# Antibody Fv substitutions against the invA4 carrier domain

The target was the carrier domain of inactive atromentin synthetase invA4 from Paxillus involutus.

Target sequence: APSTETEKTLAGIYAGIFHLSVSDISTSENFFEFGGTSIDAIRLKREAESAFDLSEIPTIQIFKHPEIITLAKYVDSLV

Starting Fv, with each chain numbered sequentially: VH: EVQLVESGGGLVQPGGSLRLSCAASGYTIRLYYLHWVRQAPGKGLEWVARVRSAGGDISYNQKFKGRFTLSVDNSKNTAYLQMNSLRAEDTAVYYCARGFSRWWGQGTLVTVSS VL: DIQMTQSPSSLSASVGDRVTITCRSSQSKEDELAEFFLHWYQQKPGKAPKLLIYTLFNLASGVPSRFSGSGSGTDFTLTISSLQPEDFATYFCSQQYDDLLTFGQGTKVEIK

The two are predicted to dock like this:
């Protein structure tokens, strides 16, 4: 389960992308094993940038941090 | 603890039909992509289809031109591959797999021969 | 339609050797992220394939660090830094493009 506000926000974004409820999303869930496509990865990047008021998350970081928990730590390191 | 078990393979004549099953345990099949991948004897891997029933996402390799139909029975945690109008070149071991094929079943052999 | 061409189709090597296997994609450039959706698998006779590397460079859980993946554009490489006895197998690449998943024809790694 999400333990930080950043994790909760990312879980919501994942849920929207995959058309699932937030309760179906684990923070250890791997975005790409869950079926994330290139279009989904772009959407994840864009929605995270908007939600966290960031000018850019480098695209490679989406692939380097395929789990919510690790992506959240990366996002938190930017603030 | 995640396990996938294929069944339903066997010998069938050209033009016949066969339904393969992939019984999943250790996770909820509805939530994850499940793939069918086949391997002809002595040959490489060939992707057949994928499904995730949550969200209604199904995709097929066009090579099979509607001869194969993938379905999921969530109450049995089982996926099915219906294969129609079978040909000799469909002879292969058929695997089901989850995710980027991190978890694979042991395969079920389909032989199409007169 | 994506076609994946592996090179070489087979090789002979000794324990301790550094082994490099390449995979070339015929993909169009319509999907700028397609180069990241490149996966590598290992298969031993009579067994199902095993995932080694997913999304270009990510090591799958439980896979030894002697395996690594790299590449960009249409050219991709699997490297085994020091071949071990359990690494004699056939290796496949695959790429996802749109809704399609395509496998390479395989590279057999044999004992010298």
């Amino acid at each position: 389960a999400p333990s930080t506000e950043t994790e909760k926000t990312l879980a919501g974004i994942y849920a929207g992308i995959f058309h699932l409820s937030v309760s179906d999303i684990s923070t250890s869930e791997n975005f790409f094993e869950f079926g994330g496509t290139s279009i989904d990865a772009i959407r994840l990047k864009r929605e995270a940038e908007s939600a966290f008021d960031l000018s850019e998350i480098p695209t490679i970081q989406i692939f380097k941090h395929p789990e919510i928990i690790t992506l959240a730590k990366y996002v938190d390191s930017l603030v | 603890e995640v396990q996938l078990v294929e069944s339903g393979g066997g010998l069938v004549q050209p033009g016949g039909s066969l339904r393969l099953s992939c019984a999943a345990s250790g996770y909820t099949i509805r939530l994850y992509y499940l793939h069918w991948v086949r391997q002809a004897p002595g040959k490489g891997l060939e992707w057949v289809a994928r499904v995730r029933s949550a969200g209604g996402d199904i995709s097929y390799n066009q090579k099979f031109k509607g001869r194969f139909t993938l379905s999921v029975d969530n109450s049995k945690n089982t996926a099915y591959l219906q294969m129609n109008s079978l040909r000799a070149e469909d002879t292969a071991v058929y695997y089901c797999a989850r995710g980027f094929s991190r978890w694979w079943g042991q395969g079920t052999l389909v032989t199409v021969s007169s | 339609d994506i076609q994946m061409t592996q090179s070489p189709s087979s090789l002979s090597a000794s324990v301790g050797d550094r082994v490099t296997i390449t995979c070339r994609s015929s993909q169009s450039k319509e999907d700028e992220l397609a180069e990241f959706f490149l996966h590598w698998y290992q298969q031993k006779p009579g067994k199902a394939p095993k995932l080694l590397i997913y999304t270009l460079f990510n090591l799958a859980s439980g896979v030894p660090s002697r395996f690594s993946g790299s590449g960009s554009g249409t050219d991709f490489t699997l490297t085994i830094s020091s071949l071990q006895p359990e690494d004699f197998a056939t290796y496949f690449c695959s790429q996802q493009y749109d809704d399609l998943l395509t496998f390479g024809q395989g590279t057999k790694v044999e004992i010298k």

All structures and effects described here came from structure prediction, and binding was never measured.

## Variant 1

Heavy-chain Tyr32→Arg was paired with light-chain Leu33→Gln. The tyrosine had hydrogen-bonded to target Glu29 and touched Phe34; the leucine had contacted target Ser38, Ile42, Thr59 and Phe63. The modelled interface deteriorated, so the starting design remained the template. Arginine formed a salt bridge with Glu29, but glutamine lost Thr59 and Phe63, perhaps being too polar for this partly hydrophobic patch.

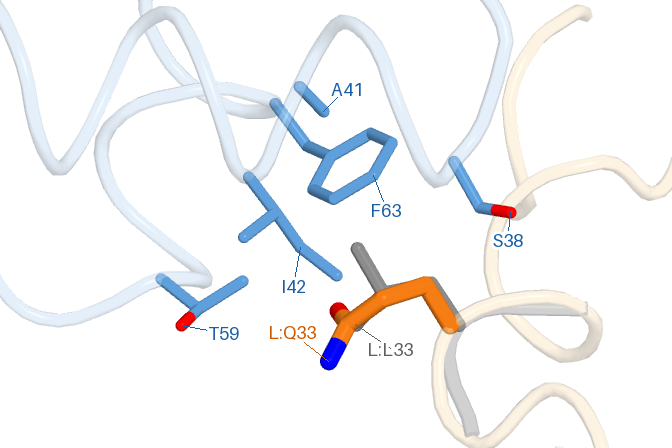
Light-chain Leu33→Gln beside target Ile42, Thr59 and Phe63, with the old side chain gray, the new one orange and target residues blue. The close-ups each come from a single predicted structure, whose polar contacts are dashed; the discussion ignores those that don't recur across predictions.

## Variant 2

Heavy-chain Arg102→Gln replaced a salt-bridge partner of target Glu33, and light-chain Phe37→Pro replaced a ring lying against target Phe32, Thr37, Ser38 and Phe63. The modelled interface deteriorated sharply, and the Fv could not be placed reliably. Proline may have both removed aromatic packing and distorted CDR-L1.

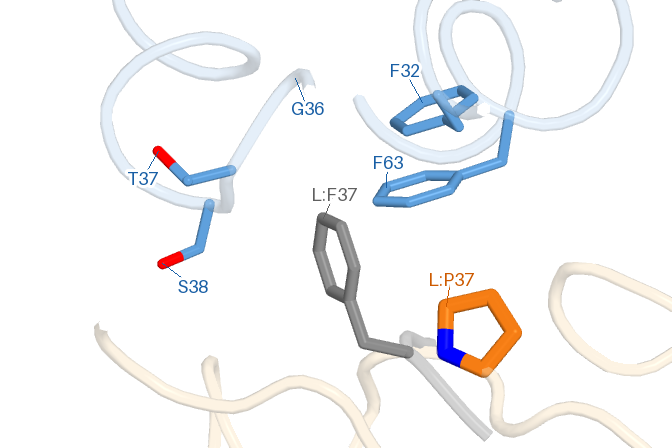
Light-chain Phe37→Pro, overlaid on the template's pose, near target Phe32 and Phe63.

## Variant 3

The heavy chain received Arg30→Gly, Arg52→Val and Ala54→Lys. These residues had, respectively, paired with target Asp24, hydrogen-bonded to the target Phe18 backbone and grazed target Leu20. The modelled interface was essentially unchanged. Both arginines' interactions disappeared, possibly offset by lysine packing against Leu20 and by new contacts from heavy-chain Tyr32 and Tyr33. The template was kept.

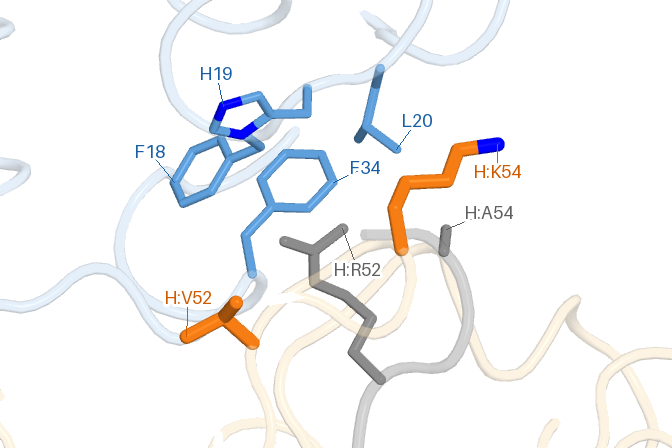
Heavy-chain Ala54→Lys and Arg52→Val near target Phe18 and Leu20.

## Variant 4

Heavy-chain Arg102→Gln, opposite target Glu33, was combined with light-chain Asn58→Arg, where asparagine had hydrogen-bonded to the target Phe63 backbone. The modelled interface deteriorated. The new arginine reached the target Lys64 backbone and Pro66 instead, while glutamine only brushed Glu33. Either the shifted hydrogen bond or the lost salt bridge could have been responsible.

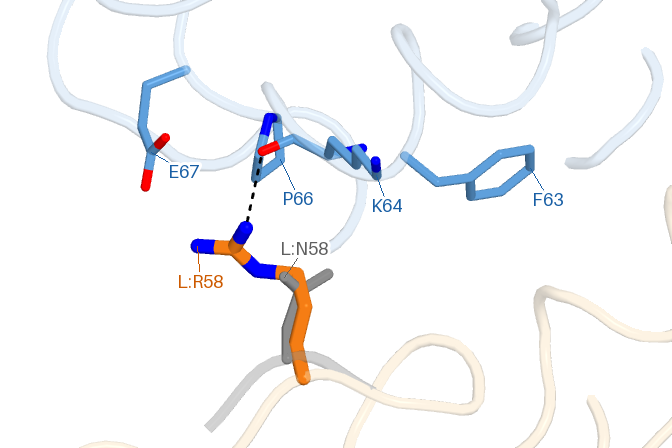
Light-chain Asn58→Arg beside target Phe63, Lys64 and Pro66.

## Variant 5

Heavy-chain Arg30→Tyr and Arg52→Gln accompanied light-chain Phe37→Met. The arginines had engaged target Asp24 and Phe18, and the ring had rested against target Phe32 and Phe63. Deterioration of the modelled interface followed. Glutamine kept the backbone hydrogen bond and methionine kept the ring's partners, but the Asp24 salt bridge vanished. Since variant 3 tolerated that loss, methionine may have packed less well than a flat ring.

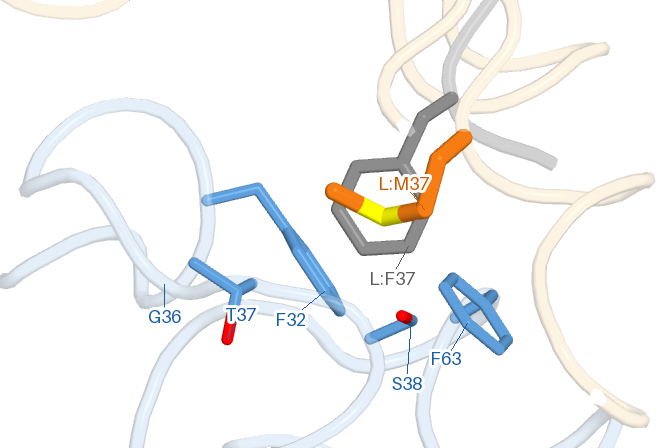
Light-chain Phe37→Met among target Phe32, Thr37, Ser38 and Phe63.

## Variant 6

Heavy-chain Leu31→Arg came with light-chain Phe36→Leu and Gln96→Asp. The old residues had touched target Asp24, Phe63 and, faintly, Thr37, respectively. The modelled interface deteriorated, although arginine gained a salt bridge to target Glu29 and leucine retained Phe63. The smaller side chain at light-chain position 36, or hydrogen bonds lost by heavy-chain Arg52 and light-chain Asp31, may have outweighed that gain.

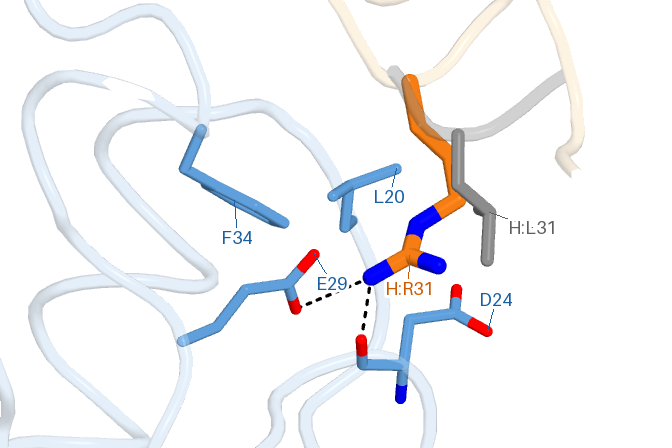
Heavy-chain Leu31→Arg near target Asp24, Glu29 and Phe34.

## Variant 7

Heavy-chain Tyr32→Asn and light-chain Asn58→Val changed residues that had hydrogen-bonded to target Glu29 and the target Phe63 backbone. The modelled interface deteriorated severely, leaving no dependable placement. Asparagine was plausibly too short to stand in for tyrosine, and valine's side chain cannot form hydrogen bonds.

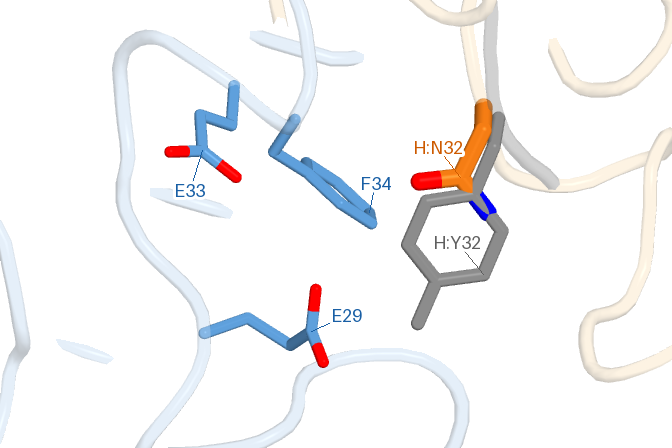
Heavy-chain Tyr32→Asn with target Glu29, Glu33 and Phe34.

## Variant 8

In CDR-H3, heavy-chain Phe100→Tyr and Arg102→Ser altered a ring touching target Phe32 and Glu33 and a charge paired with Glu33. The modelled interface held about level, and the template stayed. Tyrosine kept only Phe32 and serine made no stable contact, suggesting that these Glu33 interactions were dispensable.

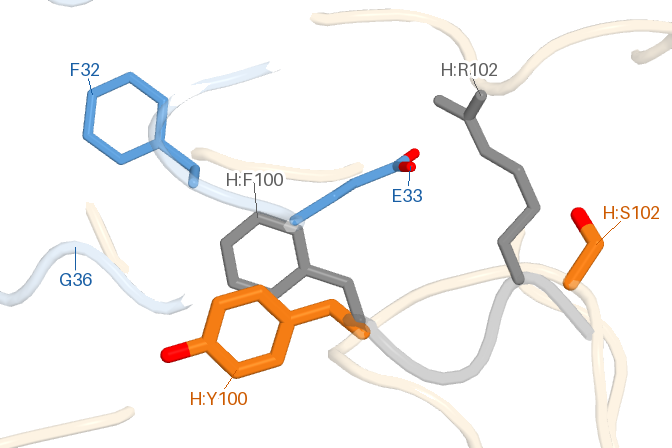
Heavy-chain Phe100→Tyr and Arg102→Ser beside target Phe32 and Glu33.

## Variant 9

Heavy-chain Tyr33→Thr was joined by light-chain Leu33→Phe. Tyrosine had covered target Phe34 and Gly35, and leucine had met target Ser38, Ile42, Thr59 and Phe63. The modelled interface improved, and this variant became the template.

Phenylalanine kept leucine's partners and added target Ala41 and Lys45, probably filling the helical patch more completely. Threonine retained Gly35. Nearby, heavy-chain Arg52 exchanged its hydrogen bond to target Phe18 for a salt bridge with target Asp40, so either substitution could have contributed.

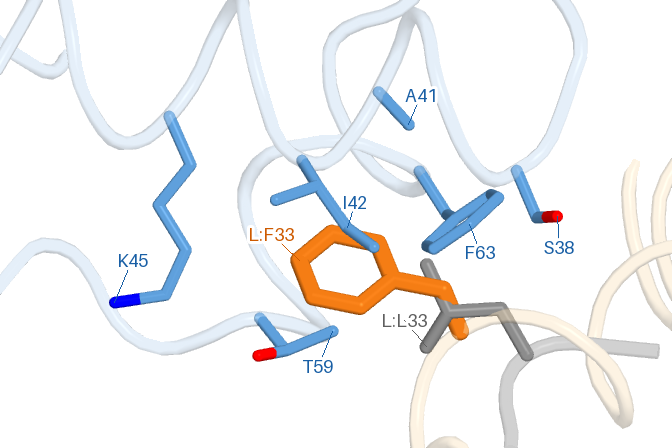
Light-chain Leu33→Phe among target Ala41, Ile42, Lys45 and Phe63.

## Variant 10

This variant carried heavy-chain Gly99→Lys and light-chain Phe36→Leu. Glycine had skimmed target Glu33, while the ring had contacted target Thr59, Ile60 and Phe63. The modelled interface deteriorated markedly. Lysine hardly engaged the target, leucine lost Thr59, and light-chain Phe33 lost target Lys45. The ring may have supported CDR-L1 packing, or lysine may have strained CDR-H3.

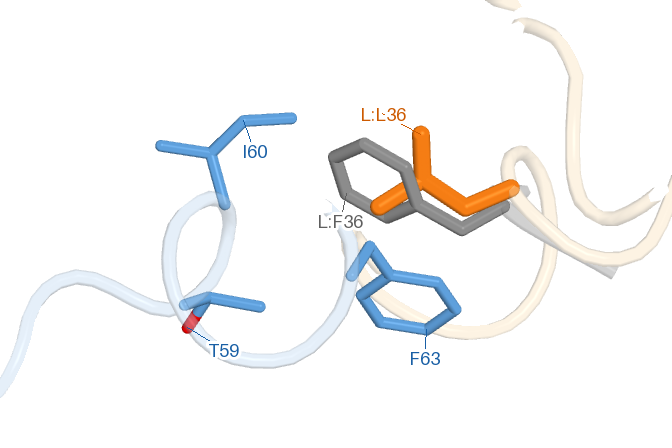
Light-chain Phe36→Leu near target Thr59, Ile60 and Phe63.

## Variant 11

Heavy-chain Leu31→Lys and Gly55→Thr were combined with light-chain Asn58→Arg. Leucine had touched target Leu20 and Asp24, glycine had no regular partner, and asparagine had bonded to the target Phe63 backbone. The modelled interface deteriorated despite new salt bridges from lysine to target Glu29 and from arginine to target Glu67. Losing the Phe63 bond, along with contacts from heavy-chain Tyr32, Ser53 and Phe100, may have cost more.

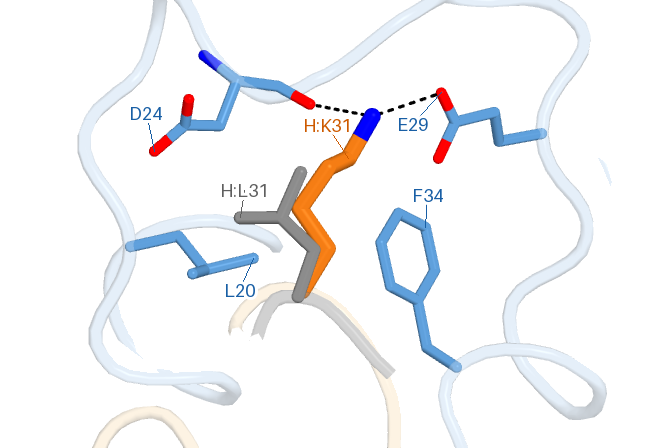
Heavy-chain Leu31→Lys near target Leu20, Asp24 and Glu29.

## Variant 12

Heavy-chain Leu31→Lys was tried with Phe100→Val and Arg102→Gln in the same chain. Leucine had contacted target Leu20 and Asp24, phenylalanine had met target Phe32 and Glu33, and arginine by now only grazed Glu33. The modelled interface improved, making this the new template.

Lysine paired with target Glu29, hydrogen-bonded to the Asp24 backbone and lay against target Phe34. Valine kept Phe32, glutamine made no lasting contact, and the heavy-chain Ser101 backbone gained a hydrogen bond to Glu33. A positive charge plausibly suited this acidic surface, but lysine had not sufficed in variant 11, so its accompanying substitutions apparently mattered.

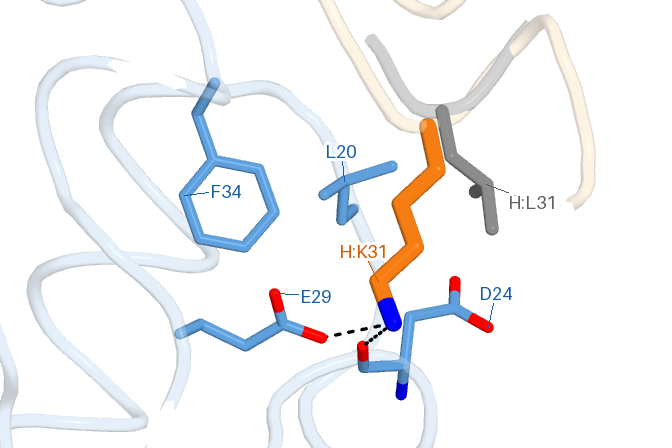
Heavy-chain Leu31→Lys beside target Asp24, Glu29 and Phe34.

## Variant 13

Heavy-chain Lys31→Arg and Gly55→Ser accompanied light-chain Phe57→Ile. Lysine had engaged target Asp24, Glu29 and Phe34; glycine had brushed target His19; the ring had contacted target Ile60, Phe63 and Lys64. A large deterioration of the modelled interface resulted. Arginine kept the polar bonds but lost Phe34, isoleucine scarcely reached the target, and heavy-chain Ser101 lost its hydrogen bond. Reduced hydrophobic packing was a likely cause.

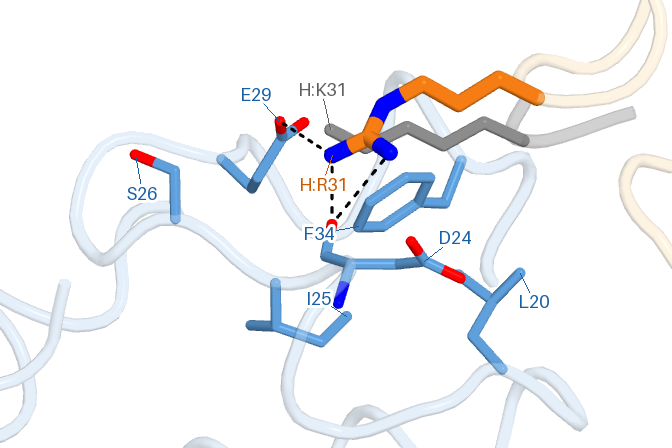
Heavy-chain Lys31→Arg near target Asp24, Glu29 and Phe34.

## Variant 14

Heavy-chain Arg52→Gly came with light-chain Phe36→Thr and Phe37→Leu. Arginine had engaged target Phe18, Gly35 and Asp40, and both rings had touched target Phe63, among other residues. The modelled interface deteriorated greatly. Glycine preserved none of arginine's contacts, threonine lost target Ile60 and leucine lost target Gly36. The missing salt bridge and thinner packing probably added up.

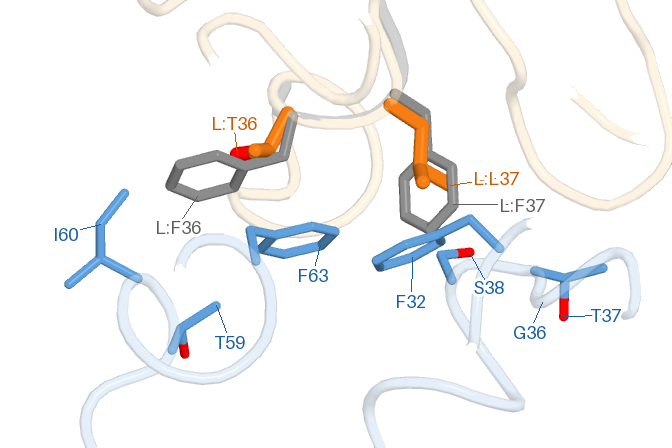
Light-chain Phe37→Leu and Phe36→Thr near target Phe32, Ile60 and Phe63.

## Variant 15

The light chain received Phe36→Asn and Asn58→Arg. The ring had lain against target Ile60 and Phe63, and asparagine had bonded to the Phe63 backbone. The modelled interface deteriorated steeply. Arginine kept that bond and added one to target Lys64, but the new asparagine lost Ile60, and heavy-chain Ser101 lost its hydrogen bond. A small polar residue probably fitted this hydrophobic surface poorly.

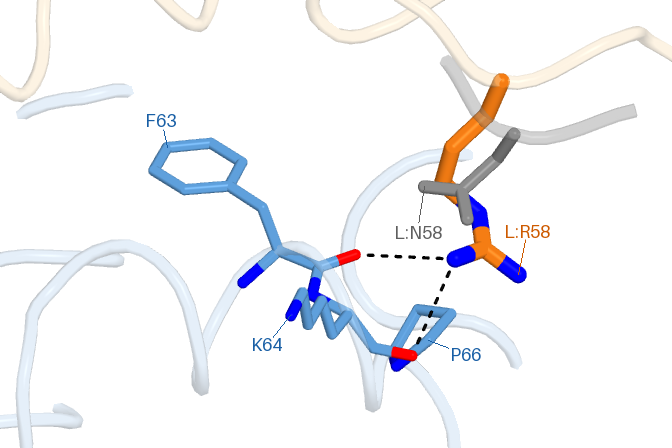
Light-chain Asn58→Arg with target Phe63, Lys64 and Pro66.

## What the predictions favored

Variant 12 was the best design, with a modelled interface much improved over the start. It carried heavy-chain Leu31→Lys, Tyr33→Thr, Phe100→Val and Arg102→Gln, plus light-chain Leu33→Phe.

Final sequence: VH: EVQLVESGGGLVQPGGSLRLSCAASGYTIRKYTLHWVRQAPGKGLEWVARVRSAGGDISYNQKFKGRFTLSVDNSKNTAYLQMNSLRAEDTAVYYCARGVSQWWGQGTLVTVSS VL: DIQMTQSPSSLSASVGDRVTITCRSSQSKEDEFAEFFLHWYQQKPGKAPKLLIYTLFNLASGVPSRFSGSGSGTDFTLTISSLQPEDFATYFCSQQYDDLLTFGQGTKVEIK

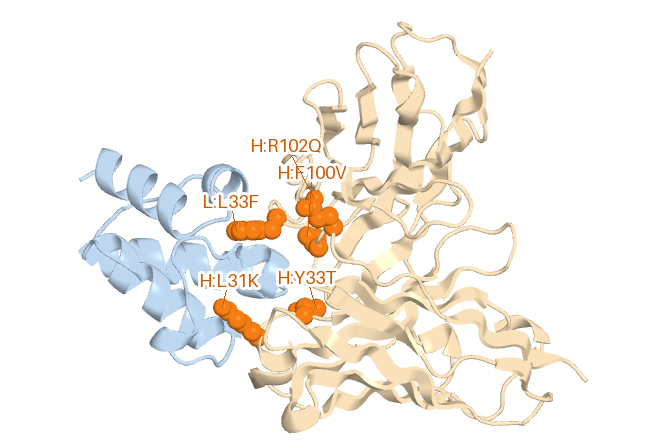
The final complex, with the target pale blue, the Fv pale orange and side chains that differ from the start as orange spheres.

Because substitutions always came in groups, individual preferences remain inferences. The predictions favored phenylalanines at light-chain positions 33, 36, 37 and 57, clustered around target Phe63, with light-chain Asn58 hydrogen-bonding to its backbone. Against the target's acidic residues, they favored heavy-chain Lys31 and Tyr32 at target Glu29, and heavy-chain Arg52 at target Asp40. Smaller side chains sufficed at heavy-chain positions 33 and 100, and position 102 needed no charge.

The predictions argued against smaller or polar replacements in the aromatic cluster, and against replacing heavy-chain Tyr32 or light-chain Asn58. Every variant with such a change deteriorated in the model, even when it gained a salt bridge.